Designing a minibinder against YncA

An arginine, with its long hydrocarbon stem and positively charged tip, sits on a largely helical face of the bacterial L-amino acid N-acyltransferase YncA. That face is the target of a 65-residue minibinder.

Target sequence: MSDPGPDIRPAAPADLPQVARIVAKAYGRYVALNGLVPGPMRDDYAARQAAGQLWVLDDGTVRGILVLVEGDGHLLLDNVAIDPGAQGKGYGRMLLDFAENRARQTGLPAMRLYTQEIMVENIAIYAARGYAETHRATELGLRRVYMEKRL

Starting binder: LEVYFSVIKSKDKEEFEKLKEELKKEFKEKYGDKFDPDDEDENGDEMEEKEDGETVYFFLALVVE

This is the structural model for those sequences.
């Protein structure tokens, strides 16, 4: 019997509480590490949903989130997070693959993202997927590393 | 949509369990029926990480309303 796998779909308004829970769980430890609240924990997910920018990964329960924002010549991977209780199932890879495929399907030649300097594991993950650092900047008190992958 | 949270951490398991129970009690007193201290899927999360070969324990208390 084949497992159909999780569904990656546009978020519905009813998903928003679970989106907020996943984000809090995925980023909360950084508050304990340095006292700063990561940008994703302060984002307006209702606005993201209404703008068609918010996606969820649903395996019978929403387990992950993805925010994609179209830019000029690129797709911005604004946020990706997996419920920590659902780690180790390849869901993060699925969301990153979905994002790149969406950029190709919509004719956008590049992916862009940024992550905080303290999230060194994220930087390594993106580098291993072919993203290259383009610059760094401090915005709203957060030190960010910007990366791009040409598709 | 309103999100309330607090996070504790410790490298000492015994200290961690004490801090976790104190935070659960604090959130139950503050948020009442919106916080179930036994529902770590909806109202919290617990995780471990290795830091320089040592285990660090984290607990998040969470209310989304």
């Amino acid at each position: 019997m084949s497992d159909p796998g999780p569904d990656i779909r546009p978020a519905a308004p009813a998903d928003l509480p679970q989106v907020a829970r996943i984000v809090a769980k995925a980023y909360g430890r950084y508050v304990a590490l340095n006292g700063l609240v990561p940008g994703p924990m302060r984002d307006d997910y209702a606005a993201r949903q209404a703008a068609g920018q918010l996606w969820v990964l649903d395996d019978g329960t929403v387990r992950g989130i993805l925010v994609l924002v179209e830019g000029d010549g690129h797709l911005l991977l604004d946020n990706v997070a997996i419920d920590p209780g659902a780690q180790g199932k390849g869901y993060g890879r699925m969301l990153l693959d979905f994002a790149e495929n969406r950029a190709r399907q919509t004719g956008l030649p590049a992916m862009r993202l940024y992550t905080q300097e303290i999230m060194v594991e994220n930087i390594a993950i993106y580098a291993a997927r072919g993203y290259a650092e383009t610059h760094r900047a401090t915005e709203l008190g957060l030190r960010r590393v910007y990366m791009e992958k040409r598709l | 949509l309103e999100v309330y949270f607090s996070v504790i951490k410790s490298k000492d398991k015994e200290e961690f369990e004490k801090l976790k129970e104190e935070l659960k009690k604090e959130f139950k007193e503050k948020y009442g029926d919106k916080f179930d201290p036994d529902d770590e899927d909806e109202n919290g999360d617990e995780m471990e990480e290795k830091e320089d070969g040592e285990t660090v324990y984290f607990f998040l208390a969470l209310v989304v309303e």

All structures and binding outcomes here come from computation, not measurement.

The arginine is the target's Arg29, and the starting binder meets it with Met47, Glu49 and Phe58, laying three strands across the surrounding surface. Every mutation is in the binder, and each mutant is compared with the reference, the best design so far.

1. What happens with Phe5→Asn, in the first strand? Prediction: The calculation disfavors it. Phe5 rests against the target's Val31 and Met41, whereas the mutant cannot be placed reliably on the target. A small polar amide probably makes a poor partner for that hydrophobic patch.

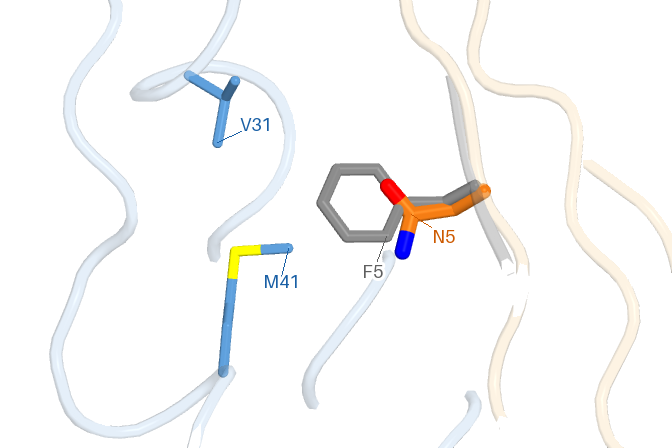
Phe5→Asn, with the old side chain gray, the new one orange, and target residues Val31 and Met41 blue. Dashes in these pictures mark polar contacts in a single prediction; the discussion ignores those that don't recur across predictions.

2. How does Leu62→Val fare in the third strand? Prediction: It is disfavored. Leu62 lies against the target's Arg21 and Ala24, and with valine the binder's position becomes uncertain. Valine is also hydrophobic, so the trouble may be its shorter reach.

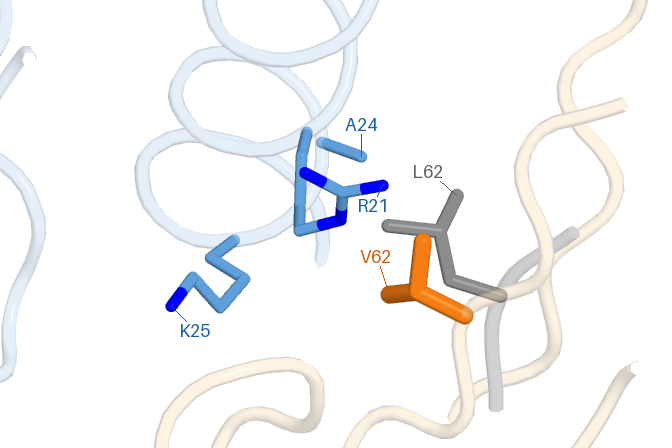
Leu62→Val beside target Arg21, Ala24 and Lys25.

3. What about Asp45→Tyr, in the second strand? Prediction: This mutant is favored and becomes the reference. Aspartate touches only the target's Lys25, while tyrosine also reaches Pro84. Aromatic rings pack well against proline and the stem of lysine, which plausibly explains the gain.

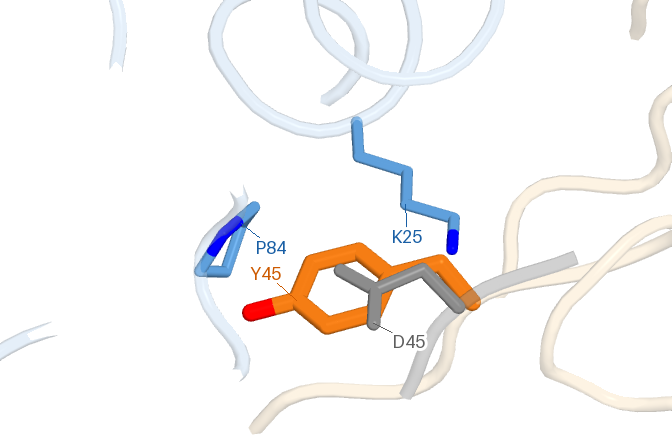
Asp45→Tyr with target Lys25 and Pro84.

4. Does Lys9→Val, in the first strand, make a difference? Prediction: It is disfavored by the calculation. Both side chains touch the target's Ala32, so the contacts leave the result unexplained.

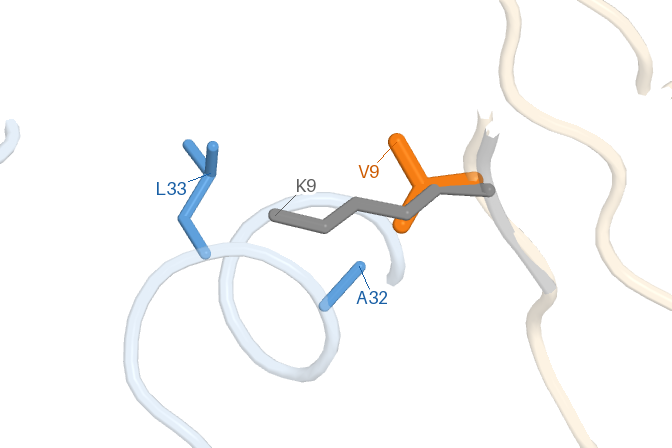
Lys9→Val near target Ala32 and Leu33.

5. What follows from Lys25→Glu/Thr55→Lys, in the binder's helix and third strand? Prediction: The calculation has no real preference, and the reference stands. Neither position keeps a lasting contact with the target, before or after.

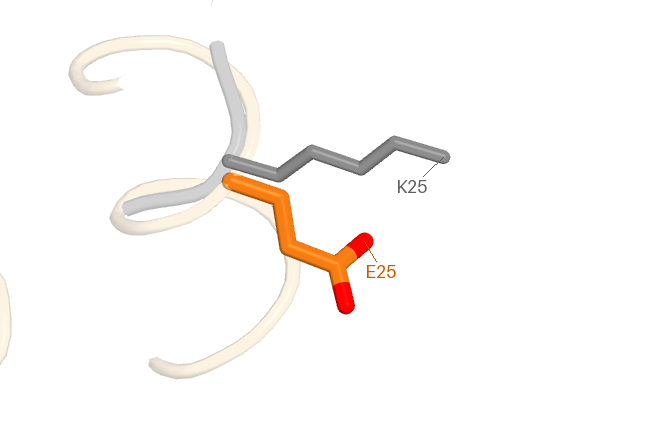
The binder's Lys25→Glu, with no target residue near enough to draw.

6. Suppose we make Val3→Ala in the first strand? Prediction: The mutant is disfavored. Either residue only grazes the target's Ala20, but binder Phe5 loses its contact with target Val31. Valine may help indirectly, by holding the strand in position.

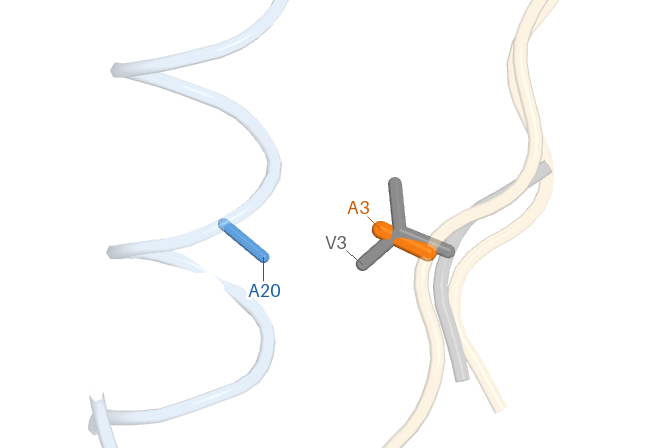
Val3→Ala beside target Ala20.

7. How does the second strand take Met47→Glu/Glu49→Ile? Prediction: The calculation favors the pair, and both are carried forward. The salt bridge to target Arg29 moves from position 49 to 47, while Ile49 supplies nonpolar contact with that arginine, as Met47 previously does. Binder Phe58 also trades target Leu33 for Gly28. The arrangement may suit the arginine's tip and stem better, though neither mutation can be credited alone.

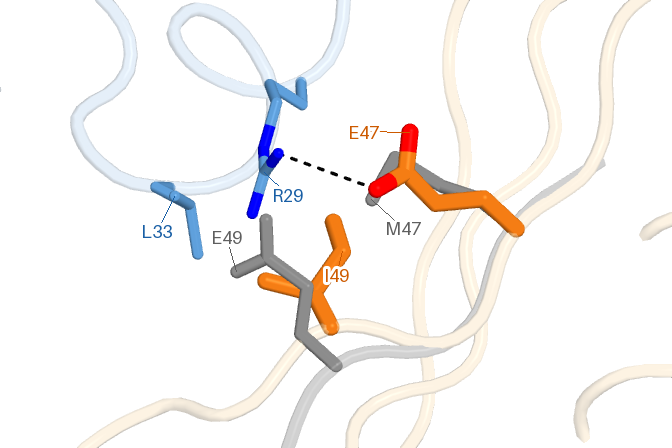
Met47→Glu/Glu49→Ile with target Arg29 and Leu33.

8. What does Leu62→Ser do? Prediction: It is strongly disfavored. Leucine's packing against target Arg21 and Ala24 disappears, and serine finds no stable partner. It seems too short and polar to cover this part of the helix.

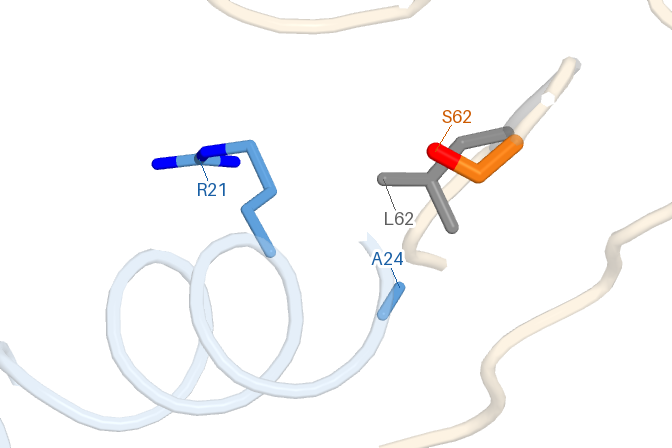
Leu62→Ser near target Arg21 and Ala24.

9. And Thr55→Lys by itself? Prediction: It is favored and joins the reference. Neither residue stays in touch with the target, so the contacts offer no reason. Binder Lys25→Glu may mask the benefit in mutant 5, but the reference has also changed since then.

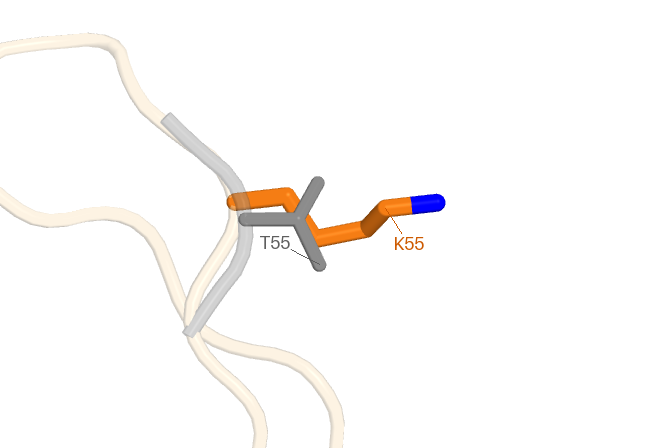
Thr55→Lys, with no target residue within drawing range.

10. What comes of two new aromatics, Lys9→Trp/Glu47→Tyr? Prediction: The calculation heavily disfavors them. In the current reference, Lys9 hydrogen-bonds to the backbone of target Ala32, and Glu47 pairs with target Arg29. The rings touch the same partners but make neither bond. Binder Phe5 and Val7 also lose target Val31 and Ala32, respectively. The missing polar bonds are a likely cost, although the two mutations cannot be separated.

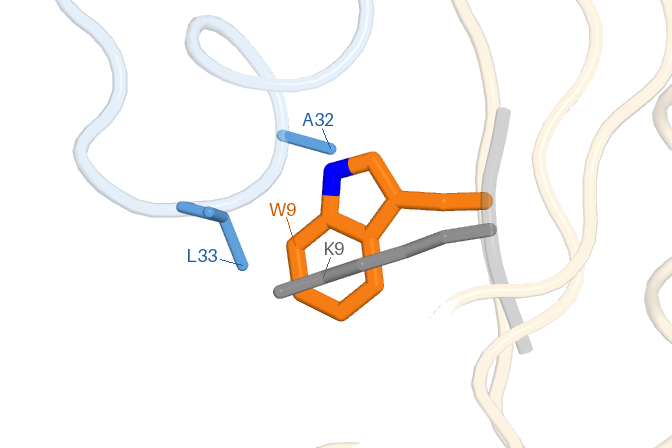
Lys9→Trp beside target Ala32 and Leu33.

11. How about Phe58→Ile/Val64→Ile, both in the third strand? Prediction: This pair is disfavored. Ile58 keeps target Arg29 and Ala32 but misses Gly28, while Ile64 retains valine's partners Pro17, Ala20 and Arg21. Elsewhere, binder Glu47 gains packing against Arg29 and binder Glu42 leaves Arg21. A broad ring may cover the glycine better, but either mutation could be responsible.

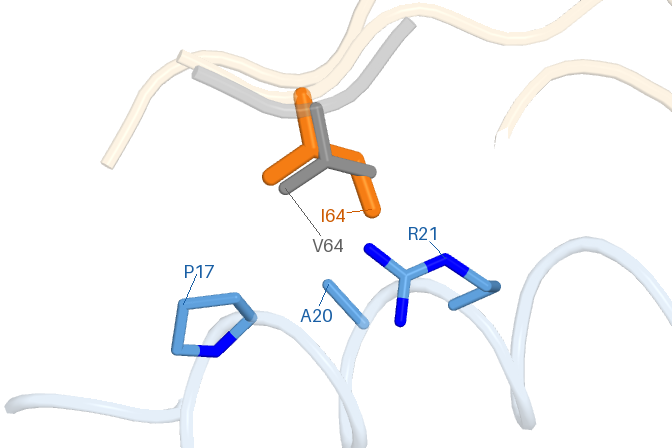
Val64→Ile with target Pro17, Ala20 and Arg21.

12. What if Tyr45→Asp restores the starting residue? Prediction: The reversal is strongly disfavored. Contact with target Lys25 remains, but Pro84 is lost, and binder Ile49 comes away from target Arg29. Together with mutant 3, this suggests that the ring's reach is worth more than a negative charge beside the lysine.

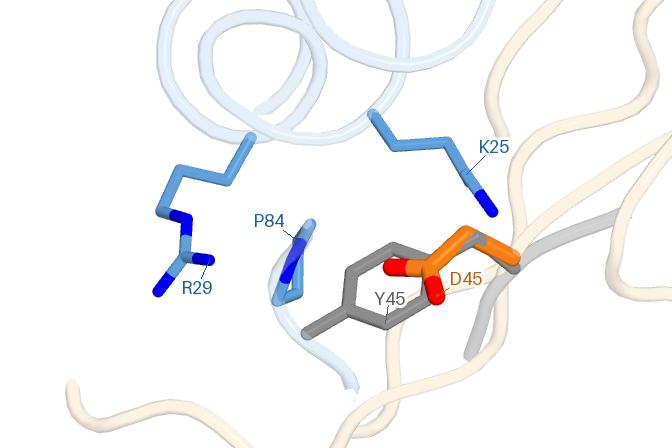
Tyr45→Asp with target Lys25, Arg29 and Pro84.

13. Where does Leu1→Tyr/Leu60→Phe, at the chain's start and in the third strand, take us? Prediction: The calculation disfavors it by a wide margin. Tyr1 keeps target Leu16 but exchanges Pro17 for Ala20, and Phe60 meets target Gly28 instead of Ala24 and Lys25. Binder Phe58 gains target Leu33, yet Phe5 and Val7 both lose target Val31, and Phe5 loses Val37 too. The added bulk may shift how the strands sit.

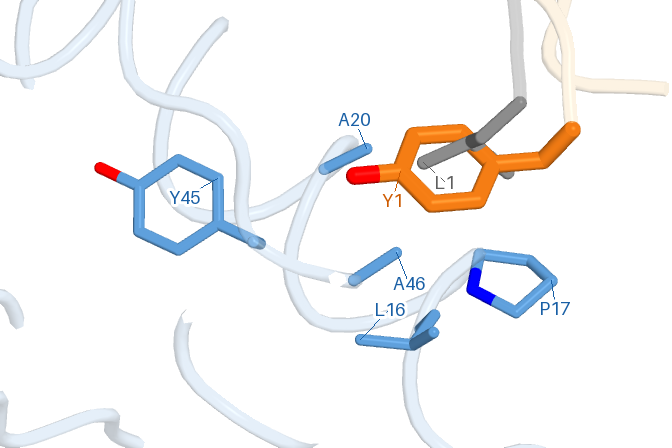
Leu1→Tyr among the target's Leu16, Pro17, Ala20, Tyr45 and Ala46.

14. What should we expect from Glu47→Gln/Leu60→Phe? Prediction: It is strongly disfavored. Neutral glutamine gives up the salt bridge and merely brushes target Arg29. Phe60 again sits on target Gly28 rather than Ala24 and Lys25, binder Phe58 exchanges Gly28 for Leu33, and binder Phe5 loses target Val37. Lost charge and crowding could both contribute, since neither is tested alone.

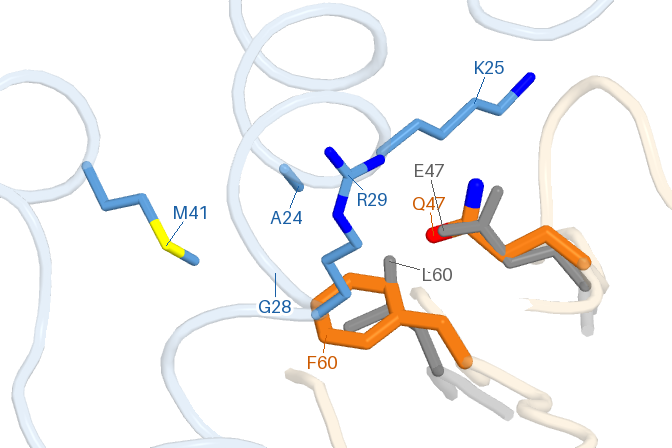
Glu47→Gln/Leu60→Phe with target Ala24, Lys25, Gly28, Arg29 and Met41.

15. How does Glu42→Lys/Tyr45→Ser, in a loop and the following strand, turn out? Prediction: This mutant is heavily disfavored. Lys42 still touches target Arg21, now bringing like charges together, and Ser45 keeps target Lys25 without reaching Pro84. Losing the ring probably hurts, as in mutant 12, while the share due to the charge reversal is unknown.

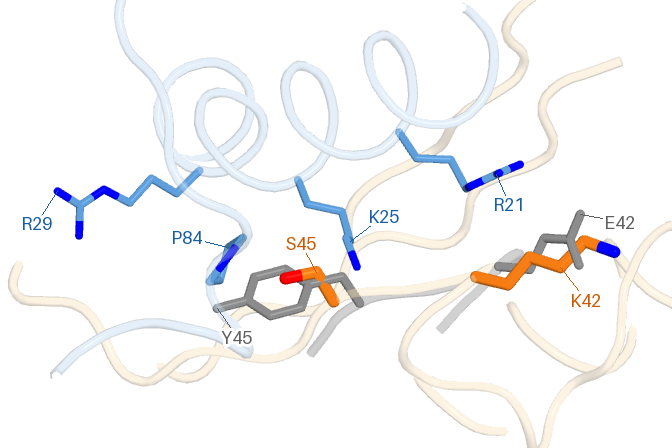
Glu42→Lys/Tyr45→Ser with target Arg21, Lys25, Arg29 and Pro84.

16. What is the effect of Asp41→Glu/Leu62→Phe, in that loop and the third strand? Prediction: The calculation disfavors it. Glu41 keeps the salt bridge to target Lys25 and remains near the like-charged Asp83, but the backbone hydrogen bond to Lys25 is gone. Phe62 touches target Lys25 as well as Arg21 and Ala24. The lost bond or the ring's bulk may outweigh that added contact.

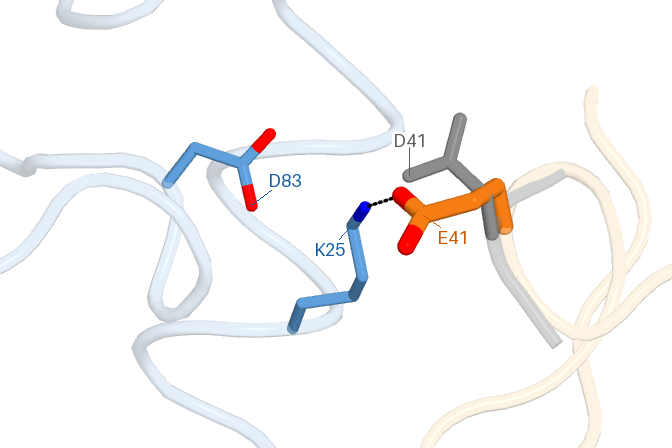
Asp41→Glu near target Lys25 and Asp83.

The best design is mutant 9, which carries Asp45→Tyr/Met47→Glu/Glu49→Ile/Thr55→Lys. The calculation strongly favors it over the start and models its interface with confidence.

Final binder: LEVYFSVIKSKDKEEFEKLKEELKKEFKEKYGDKFDPDDEDENGYEEEIKEDGEKVYFFLALVVE

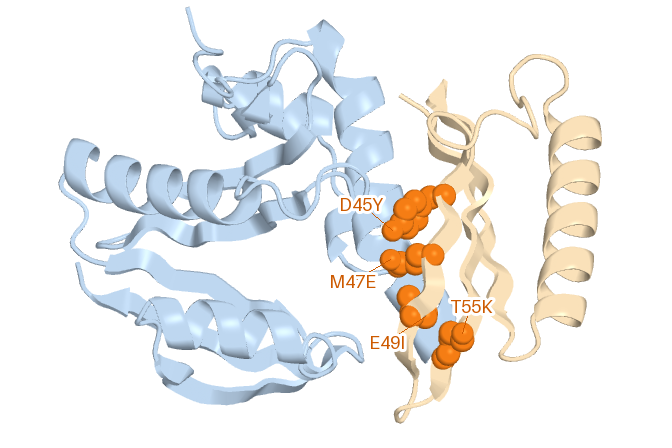
The final complex, with the target pale blue, the binder pale orange, and side chains that differ from the start as orange spheres.

What, then, does YncA want from a binder? The predictions favor strands whose hydrophobic side chains are sized to its helical face. Binder Phe5 covers target Val31, Val37 and Met41, and binder Phe58 covers Gly28, Arg29 and Ala32. Leucines at binder positions 60 and 62 share target Ala24, while a tyrosine at 45 spans target Lys25 and Pro84.

The favored design also supplies polar partners. Binder Glu47 pairs with target Arg29 as Ile49 packs alongside, binder Asp41 holds target Lys25, and binder Lys9 bonds to the backbone of target Ala32. Val3 and Lys55 in the binder are preferred despite little or no direct contact.

The predictions argue against small polar residues at binder positions 5, 45 and 62, and against shortening Leu62 even to valine. With less certainty, because the evidence comes from paired mutations, they also discourage removing the charge at 47, trimming the ring at 58, or putting rings at 60 and 62.